Mutations in a nanobody designed against a clostridial YlbF family regulator

Target, the YlbF family regulator (possibly one domain of it): MRRIDELKKEIIHEILNSEEYREYRRLQSEINRTPDLKRQVDEFRMRNFELQNSENVPDMFAAMENLNKEYADMRNQDIVNRYLMTEITFCRFMRDIYKDIAEAIDIDLDFLG

Starting nanobody: QVQLQESGGGLVQAGGSLRLSCAASGRLFSNYAMGWFRQAPGKEREFVATVTLSDGTTVYADFVKGRFTLSRDNAKNMVYLQMNSLKPEDTAVYYCGAGLFDVDGKRLKYLYYWGQGTQVTVSS

Computed backbone of the complex, before any changes:
Amino acid sequence: MRRIDELKKEIIHEILNSEEYREYRRLQSEINRTPDLKRQVDEFRMRNFELQNSENVPDMFAAMENLNKEYADMRNQDIVNRYLMTEITFCRFMRDIYKDIAEAIDIDLDFLG
Amino acid sequence: QVQLQESGGGLVQAGGSLRLSCAASGRLFSNYAMGWFRQAPGKEREFVATVTLSDGTTVYADFVKGRFTLSRDNAKNMVYLQMNSLKPEDTAVYYCGAGLFDVDGKRLKYLYYWGQGTQVTVSS
Repeated sequence: MRRIDELKKEIIHEILNSEEYREYRRLQSEINRTPDLKRQVDEFRMRNFELQNSENVPDMFAAMENLNKEYADMRNQDIVNRYLMTEITFCRFMRDIYKDIAEAIDIDLDFLG
Repeated sequence: QVQLQESGGGLVQAGGSLRLSCAASGRLFSNYAMGWFRQAPGKEREFVATVTLSDGTTVYADFVKGRFTLSRDNAKNMVYLQMNSLKPEDTAVYYCGAGLFDVDGKRLKYLYYWGQGTQVTVSS
């Protein structure tokens, strides 16, 4: 087994034991216990992602306002607020690892946007 | 329901200063950030600056760092953008926003509230 294969196993272990990952999974589990809440959260996350990645939206901020109003009751629950924040925090944690690797190997990824 | 109201825009000569204010009319979660975006004619709306309400962490877009200063009055639910050394390129409608922001400052994650905007015009 190459040394890099050992290090990959070690970093995976550390990620799975990080506070960022454990808190994200804990809140995900709590939301999953309420199927209607899970459905609304998943719909909101998907529609928000699709809107932010849409081209030629005439008024992005108005579109986001309408989406947020549709889900206001769901969004204003403390557990949902905490879950969405831990999602952001964990995704940033993972992105920083990938960014550090990409910078160290000096591959230009600007074409990816 | 929270509403955001901007003020402080106007016409100013290049090199001048303006102070923008944003008032929130309600309670925001402490893990929200409040901040500023701007949209120049013919361009997409872009991030300017944010401050996280719980710890005061501030993020600035690269183009405004050093010229603009974001501050917050927690007691009044106010954020302020002090804009100095203004350039004609800073001409835009400035919008206050609040929500869960990605800390890189270039991607909207969950932007929940924003105002109608205030016009800033910098003449040469």

The site was mostly helical, combining hydrophobic target residues (Phe44, Phe61, Met64, Leu84, Met85, Ile88) with polar and charged ones, including Asn48, Gln52, Asn68, Arg75, Asn81, Glu87, Arg92 and Arg95. The nanobody met it through CDR3, CDR1 and part of its framework. Both chains are numbered sequentially, without an antibody numbering scheme.

Nothing was assayed: all structures and effects on binding were model predictions. Each mutant was made from, and compared with, the baseline, meaning the best design so far.

The first mutant, Val103Phe, replaced a CDR3 residue that lay against target Arg92. It was predicted to bind worse. No reliable pose emerged, so the cause was unclear.

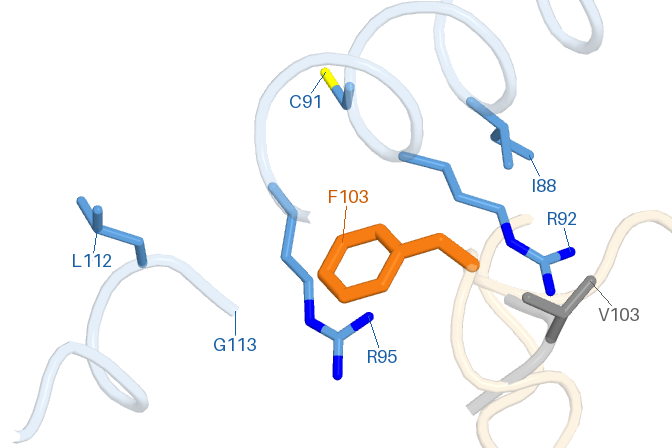
Val103Phe near target Ile88, Cys91, Arg92 and Arg95, with the old side chain gray, the new one orange and target residues blue. Dashes in these pictures mark polar contacts in a single prediction; the description keeps to bonds found in a majority of the models.

Phe101Thr and Tyr110Leu were combined in CDR3. Phe101 only grazed target Ile88, whereas Tyr110 packed against target Phe44, Asn48, Leu84 and Ile88 and hydrogen-bonded to Glu87. The result was a large predicted loss, with no dependable pose. Leucine lacks tyrosine's ring and hydroxyl, a plausible cause, although Phe101Thr may have contributed.

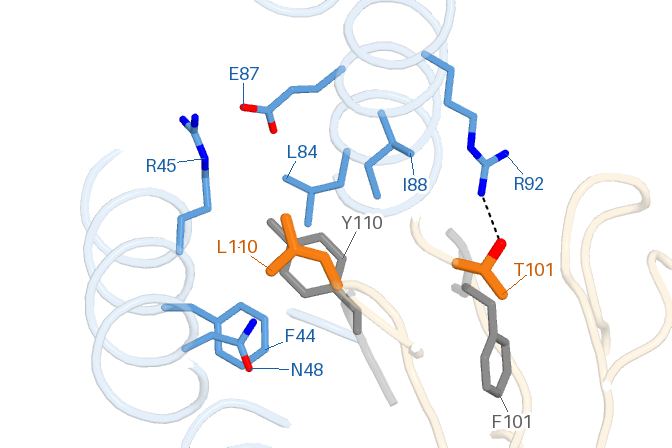
Tyr110Leu and Phe101Thr with target Phe44, Asn48, Leu84, Glu87 and Ile88.

Val103Pro again altered the valine beside target Arg92, and was disfavored by the calculation. Proline packed against target Cys91, Arg92 and Arg95, with a backbone hydrogen bond to Arg92. Other contacts formed too, but in CDR1, Phe29 left target Asn76 and Asn31 lost its hydrogen bond to target Asn81. These distant losses may have outweighed the gains.

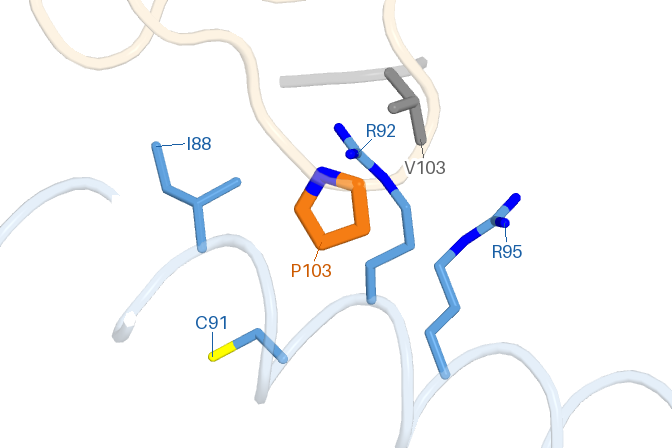
Val103Pro near target Cys91, Arg92 and Arg95, with the earlier binder overlaid on the new pose.

Asp102Tyr removed a CDR3 salt bridge to target Arg95, while Tyr110Leu removed the ring lying on target Phe44, Leu84 and Ile88. The pair was predicted to impair binding. The model could not place the mutant with confidence, and either loss might have been responsible.

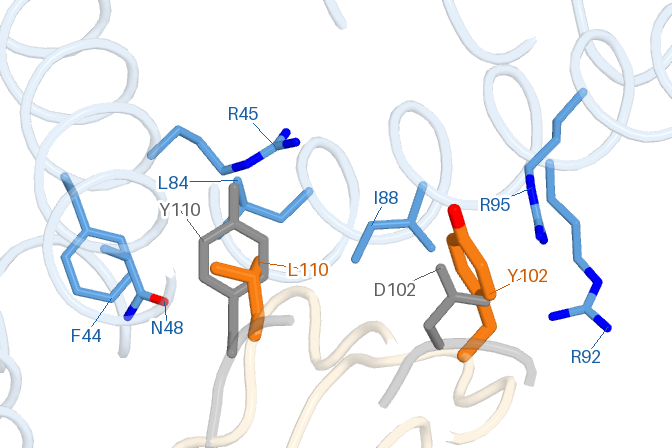
Tyr110Leu and Asp102Tyr with target Phe44, Leu84, Ile88 and Arg95.

Tyr32Phe changed a CDR1 residue in faint contact with target Arg75 and Asn81, and Val103Leu changed the neighbor of target Arg92. This mutant was predicted to bind worse. Phe32 packed on target Met85, and Leu103 reached target Cys91, Arg92 and Arg95. However, Phe29 moved from target Asn76 and Asn81 to Met85, and Asn31 lost its bond to Asn81. As with proline, displacement of CDR1 may have been the cost.

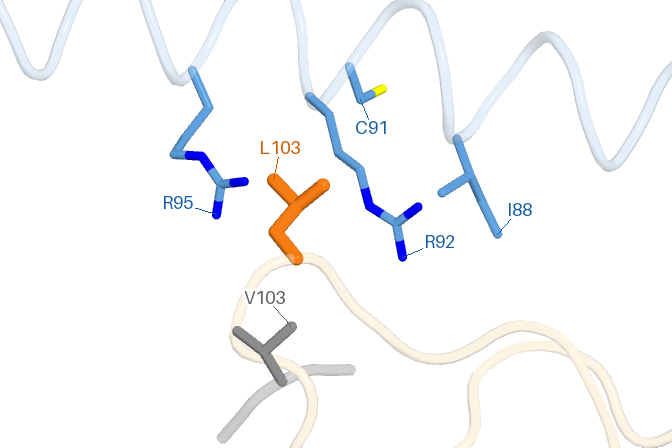
Val103Leu near target Cys91, Arg92 and Arg95, with the earlier binder overlaid on the new pose.

Phe29Gly was paired with Tyr113Trp. Phe29 rested on target Asn76 and Asn81, while Tyr113, in CDR3, scarcely reached target Arg75 and Asn76. The calculation disfavored the pair and left the pose uncertain. Glycine would remove packing and loosen CDR1, though the tryptophan's effect was not separated.

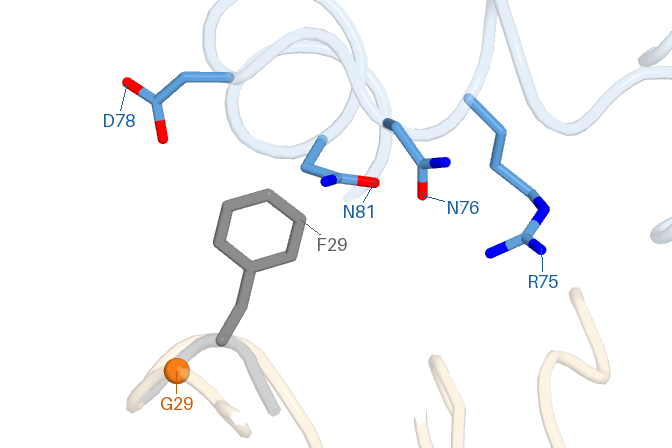
Phe29Gly with target Arg75, Asn76, Asp78 and Asn81.

Tyr112Val shortened a CDR3 side chain that packed against target Phe44 and Arg75. It was predicted to be tolerated, leaving the baseline in place. Valine lay against target Asn68, to which neighboring Leu111 lost its backbone hydrogen bond. The aromatic ring at 112 therefore appeared dispensable.

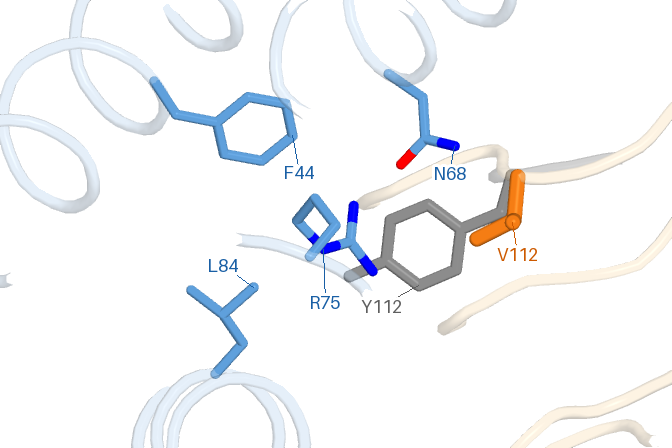
Tyr112Val with target Phe44, Asn68, Arg75 and Leu84.

Asp104Leu altered a CDR3 residue just within reach of target Arg95, and Tyr110Asp replaced the tyrosine bonded to target Glu87. Together they were predicted to be severely damaging, and no trustworthy pose resulted. Aspartate at 110 would put negative charge among hydrophobic residues and near Glu87, although losing the charge at 104 could also have mattered.

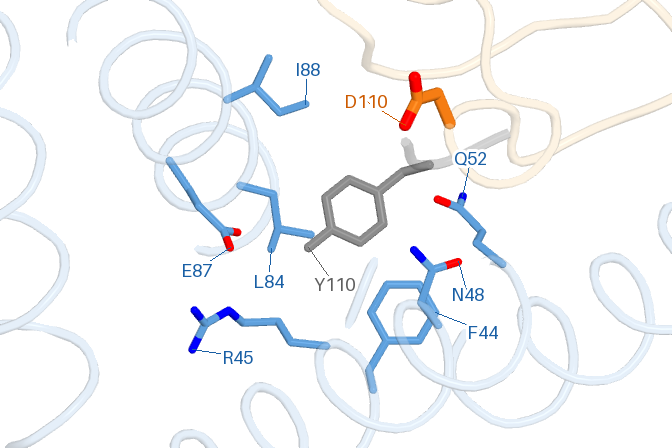
Tyr110Asp near target Phe44, Leu84, Glu87 and Ile88, with the mutant overlaid on the earlier pose.

Leu100Arg changed the CDR3 leucine seated on target Leu84, Met85 and Ile88. This single mutation brought a large predicted loss. Its pose was unresolved, but this hydrophobic patch probably could not accommodate a long, charged side chain.

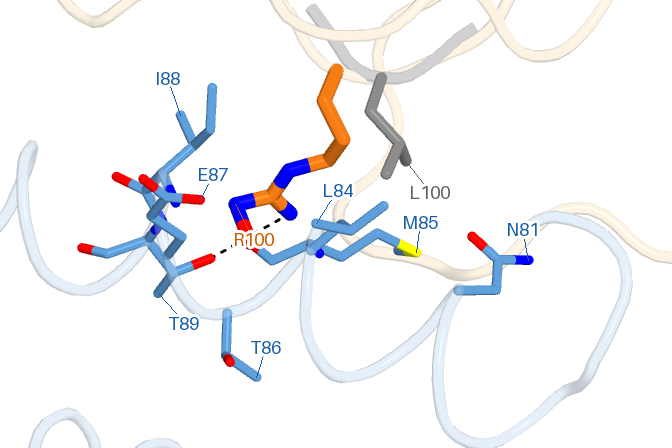
Leu100Arg with target Leu84, Met85 and Ile88.

Phe101Ile and Asp102Asn replaced a ring that brushed target Ile88 and the acid paired with target Arg95. The mutant was predicted to bind worse and had no reliable pose. Asparagine keeps aspartate's size without its charge, suggesting that the salt bridge mattered, though Phe101Ile was an alternative explanation.

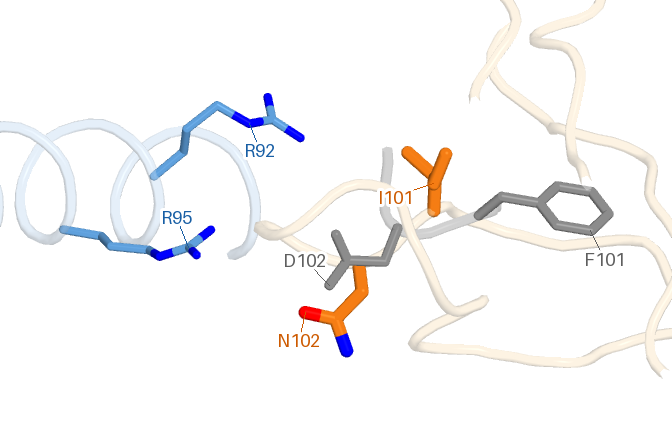
Asp102Asn and Phe101Ile with target Arg92 and Arg95.

Asp104Asn neutralized the acid near target Arg95, and Tyr112Ile replaced the ring on target Phe44 and Arg75. They were predicted to impair binding greatly, and the pose was uncertain. Since the similar valine had been tolerated at 112, the lost charge was a reasonable suspect, but isoleucine's extra bulk could not be excluded.

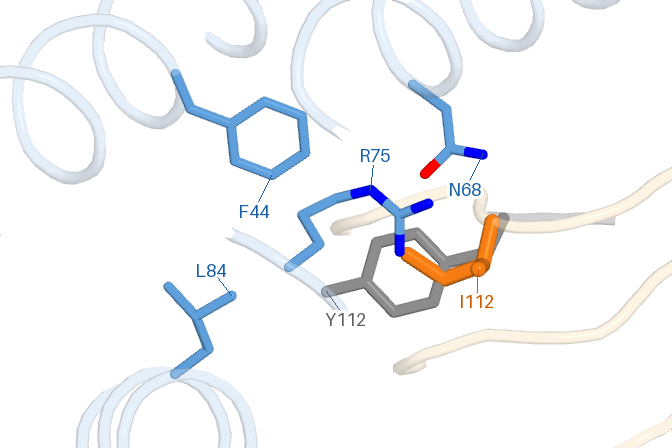
Tyr112Ile with target Phe44, Asn68, Arg75 and Leu84.

Val103Phe, beside target Arg92, was next combined with Tyr112Asn, at the contact with target Phe44 and Arg75. This gave a predicted gain and became the baseline. Asn112 hydrogen-bonded to target Arg75 and, through its backbone, to Asn68, while Phe103 hardly touched Arg92. Nanobody Arg107 gained a hydrogen bond to target Gln52 as Leu108 lost one. Because Val103Phe alone had been disfavored, the benefit probably came from placing a compact polar residue at 112.

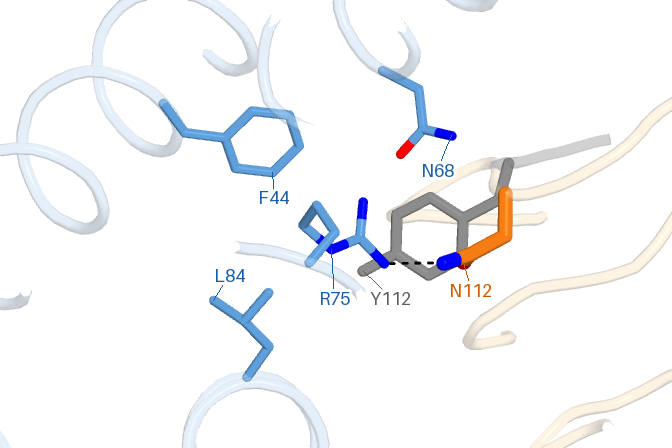
Tyr112Asn with target Phe44, Asn68, Arg75 and Leu84.

Leu108Phe enlarged a CDR3 residue that now only skimmed target Gln52 and Met64. It was favored by the calculation and carried forward. The phenylalanine made equally little contact, but Asn112 engaged target Asn68 more closely, and framework Trp114 gained a backbone hydrogen bond to target Glu65. The effect may have been indirect, through the shape of the loop.

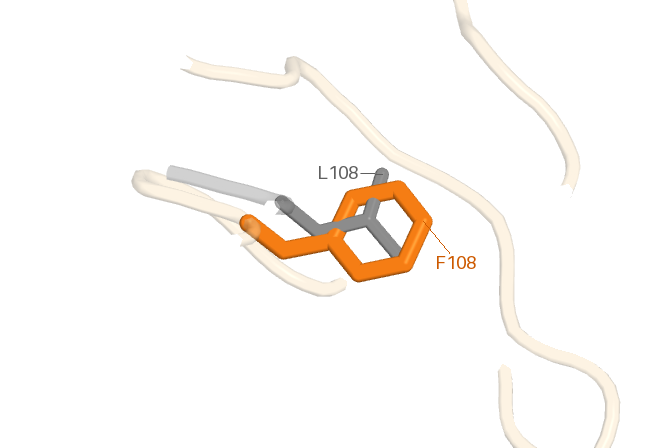
Leu108Phe, with no target residue close enough to be drawn.

Tyr32Phe was then paired with Asn112Ser. In this baseline, Tyr32 packed on and hydrogen-bonded to target Asn81, and Asn112 bonded to target Asn68 and Arg75. The mutant was predicted to bind better, and both mutations were kept. Phe32 made only marginal contact, while Ser112 retained bonds to both partners, reaching Asn68 through its backbone. Leu111 gained a backbone bond to target Arg75. The smaller serine may have let the loop settle closer, but neither mutation was isolated.

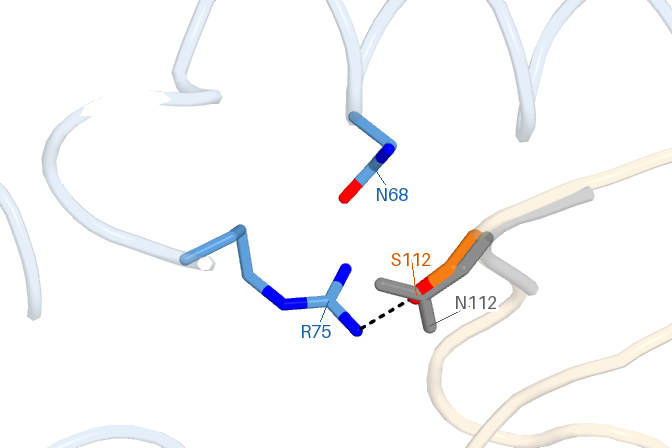
Asn112Ser with target Asn68 and Arg75.

Phe103Ile replaced the ring that just brushed target Arg92. It was predicted to be neutral and was not adopted. Isoleucine packed against Arg92, but that contact apparently added little.

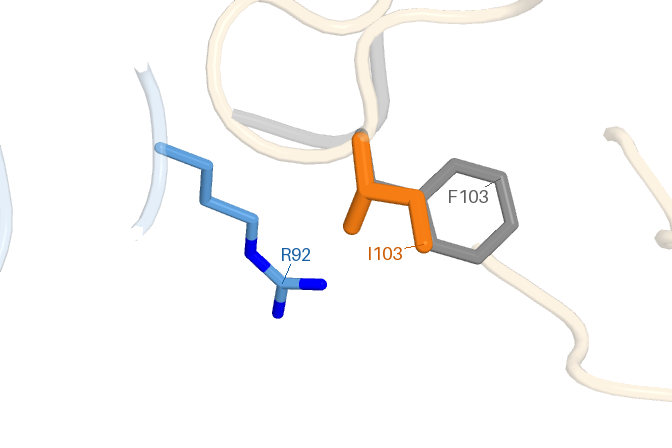
Phe103Ile with target Arg92.

Lys109Leu and Ser112Tyr were introduced together in CDR3. Lys109 formed a salt bridge with target Glu87, packed on Ile88 and bonded through its backbone to Asn48 and Gln52; Ser112 bonded to target Asn68 and Arg75. A large predicted loss followed. Leu109 kept the packing and backbone bonds but not the salt bridge. Tyr112 lay on Arg75 and bonded to its backbone, while Leu111 took over the bond to Asn68 and Trp114 lost its bond to target Glu65. The missing charge and the restored bulk may both have contributed.

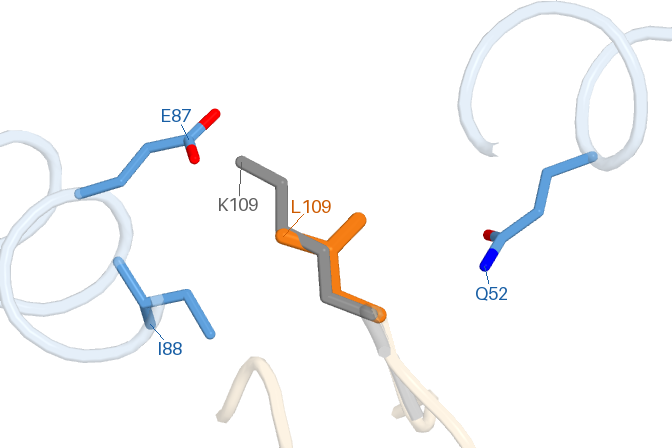
Lys109Leu with target Gln52, Glu87 and Ile88.

Asn31Asp altered a residue that bonded to target Asn81 and packed on Met85, while Leu100Arg replaced the leucine on target Leu84 and Met85. The combination was strongly disfavored by the calculation and yielded no dependable pose. Given its earlier effect alone, Leu100Arg could have accounted for this, leaving the role of Asn31Asp unknown.

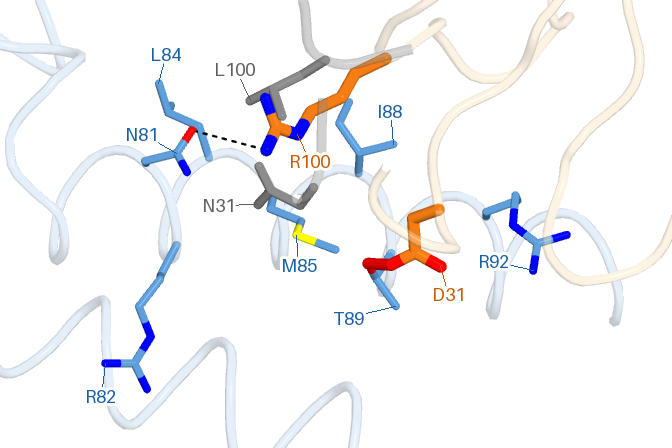
Leu100Arg and Asn31Asp with target Asn81, Leu84, Met85 and Ile88.

Phe101Trp enlarged a ring at the edge of target Met85 and Ile88. Alongside it, Tyr110Val replaced the tyrosine that packed on target Phe44, Asn48, Leu84 and Ile88 and bonded to Glu87 and Arg75. The mutant was predicted to bind far worse, without a reliable pose. Valine was probably too short to span that surface, although the tryptophan may also have interfered.

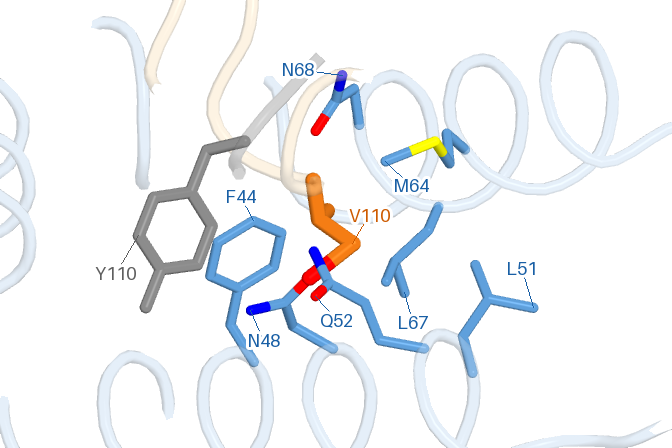
Tyr110Val with target Phe44, Asn48, Gln52, Met64 and Asn68.

The best design carried Tyr32Phe, Val103Phe, Leu108Phe and Tyr112Ser. It was predicted to bind far better than the starting nanobody, with a confidently modelled interface.

Final nanobody: QVQLQESGGGLVQAGGSLRLSCAASGRLFSNFAMGWFRQAPGKEREFVATVTLSDGTTVYADFVKGRFTLSRDNAKNMVYLQMNSLKPEDTAVYYCGAGLFDFDGKRFKYLSYWGQGTQVTVSS

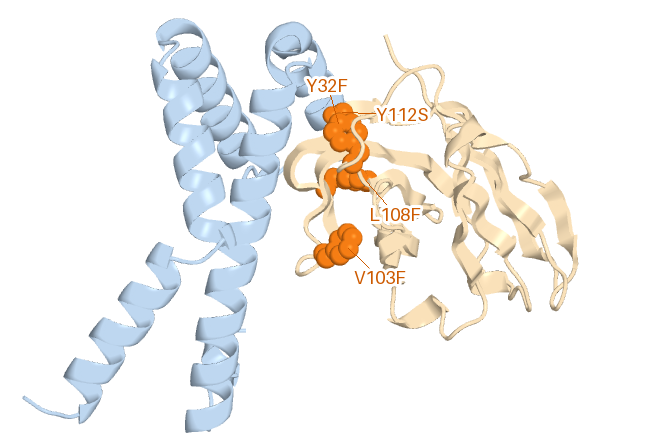
The final complex, with the target pale blue, the nanobody pale orange and side chains that differ from the start as orange spheres.

For this target, the predictions favored a hydrophobic CDR3 core: Leu100 on target Leu84 and Met85, and Tyr110 spanning target Phe44, Leu84 and Ile88 while bonding to Glu87. Every mutant lacking Tyr110 was disfavored, though each carried a second mutation. Around this core, they favored a small polar residue at 112, facing target Asn68 and Arg75, and complementary charges: Lys109 opposite target Glu87, and Asp102 and Asp104 opposite target Arg95, with Asp104 also reaching Arg92. Evidence for those charges likewise came from double mutants.

Phenylalanine was preferred to leucine at 108 despite little direct contact. Nanobody Phe37, Arg45, Leu111 and Trp114 covered target Phe61 in the final model but were never mutated. The calculations argued against arginine at 100, shrinking or charging 110, neutralizing the paired charges, and adding contacts at 103 at the expense of the hold that Phe29 and Asn31 had around target Asn81.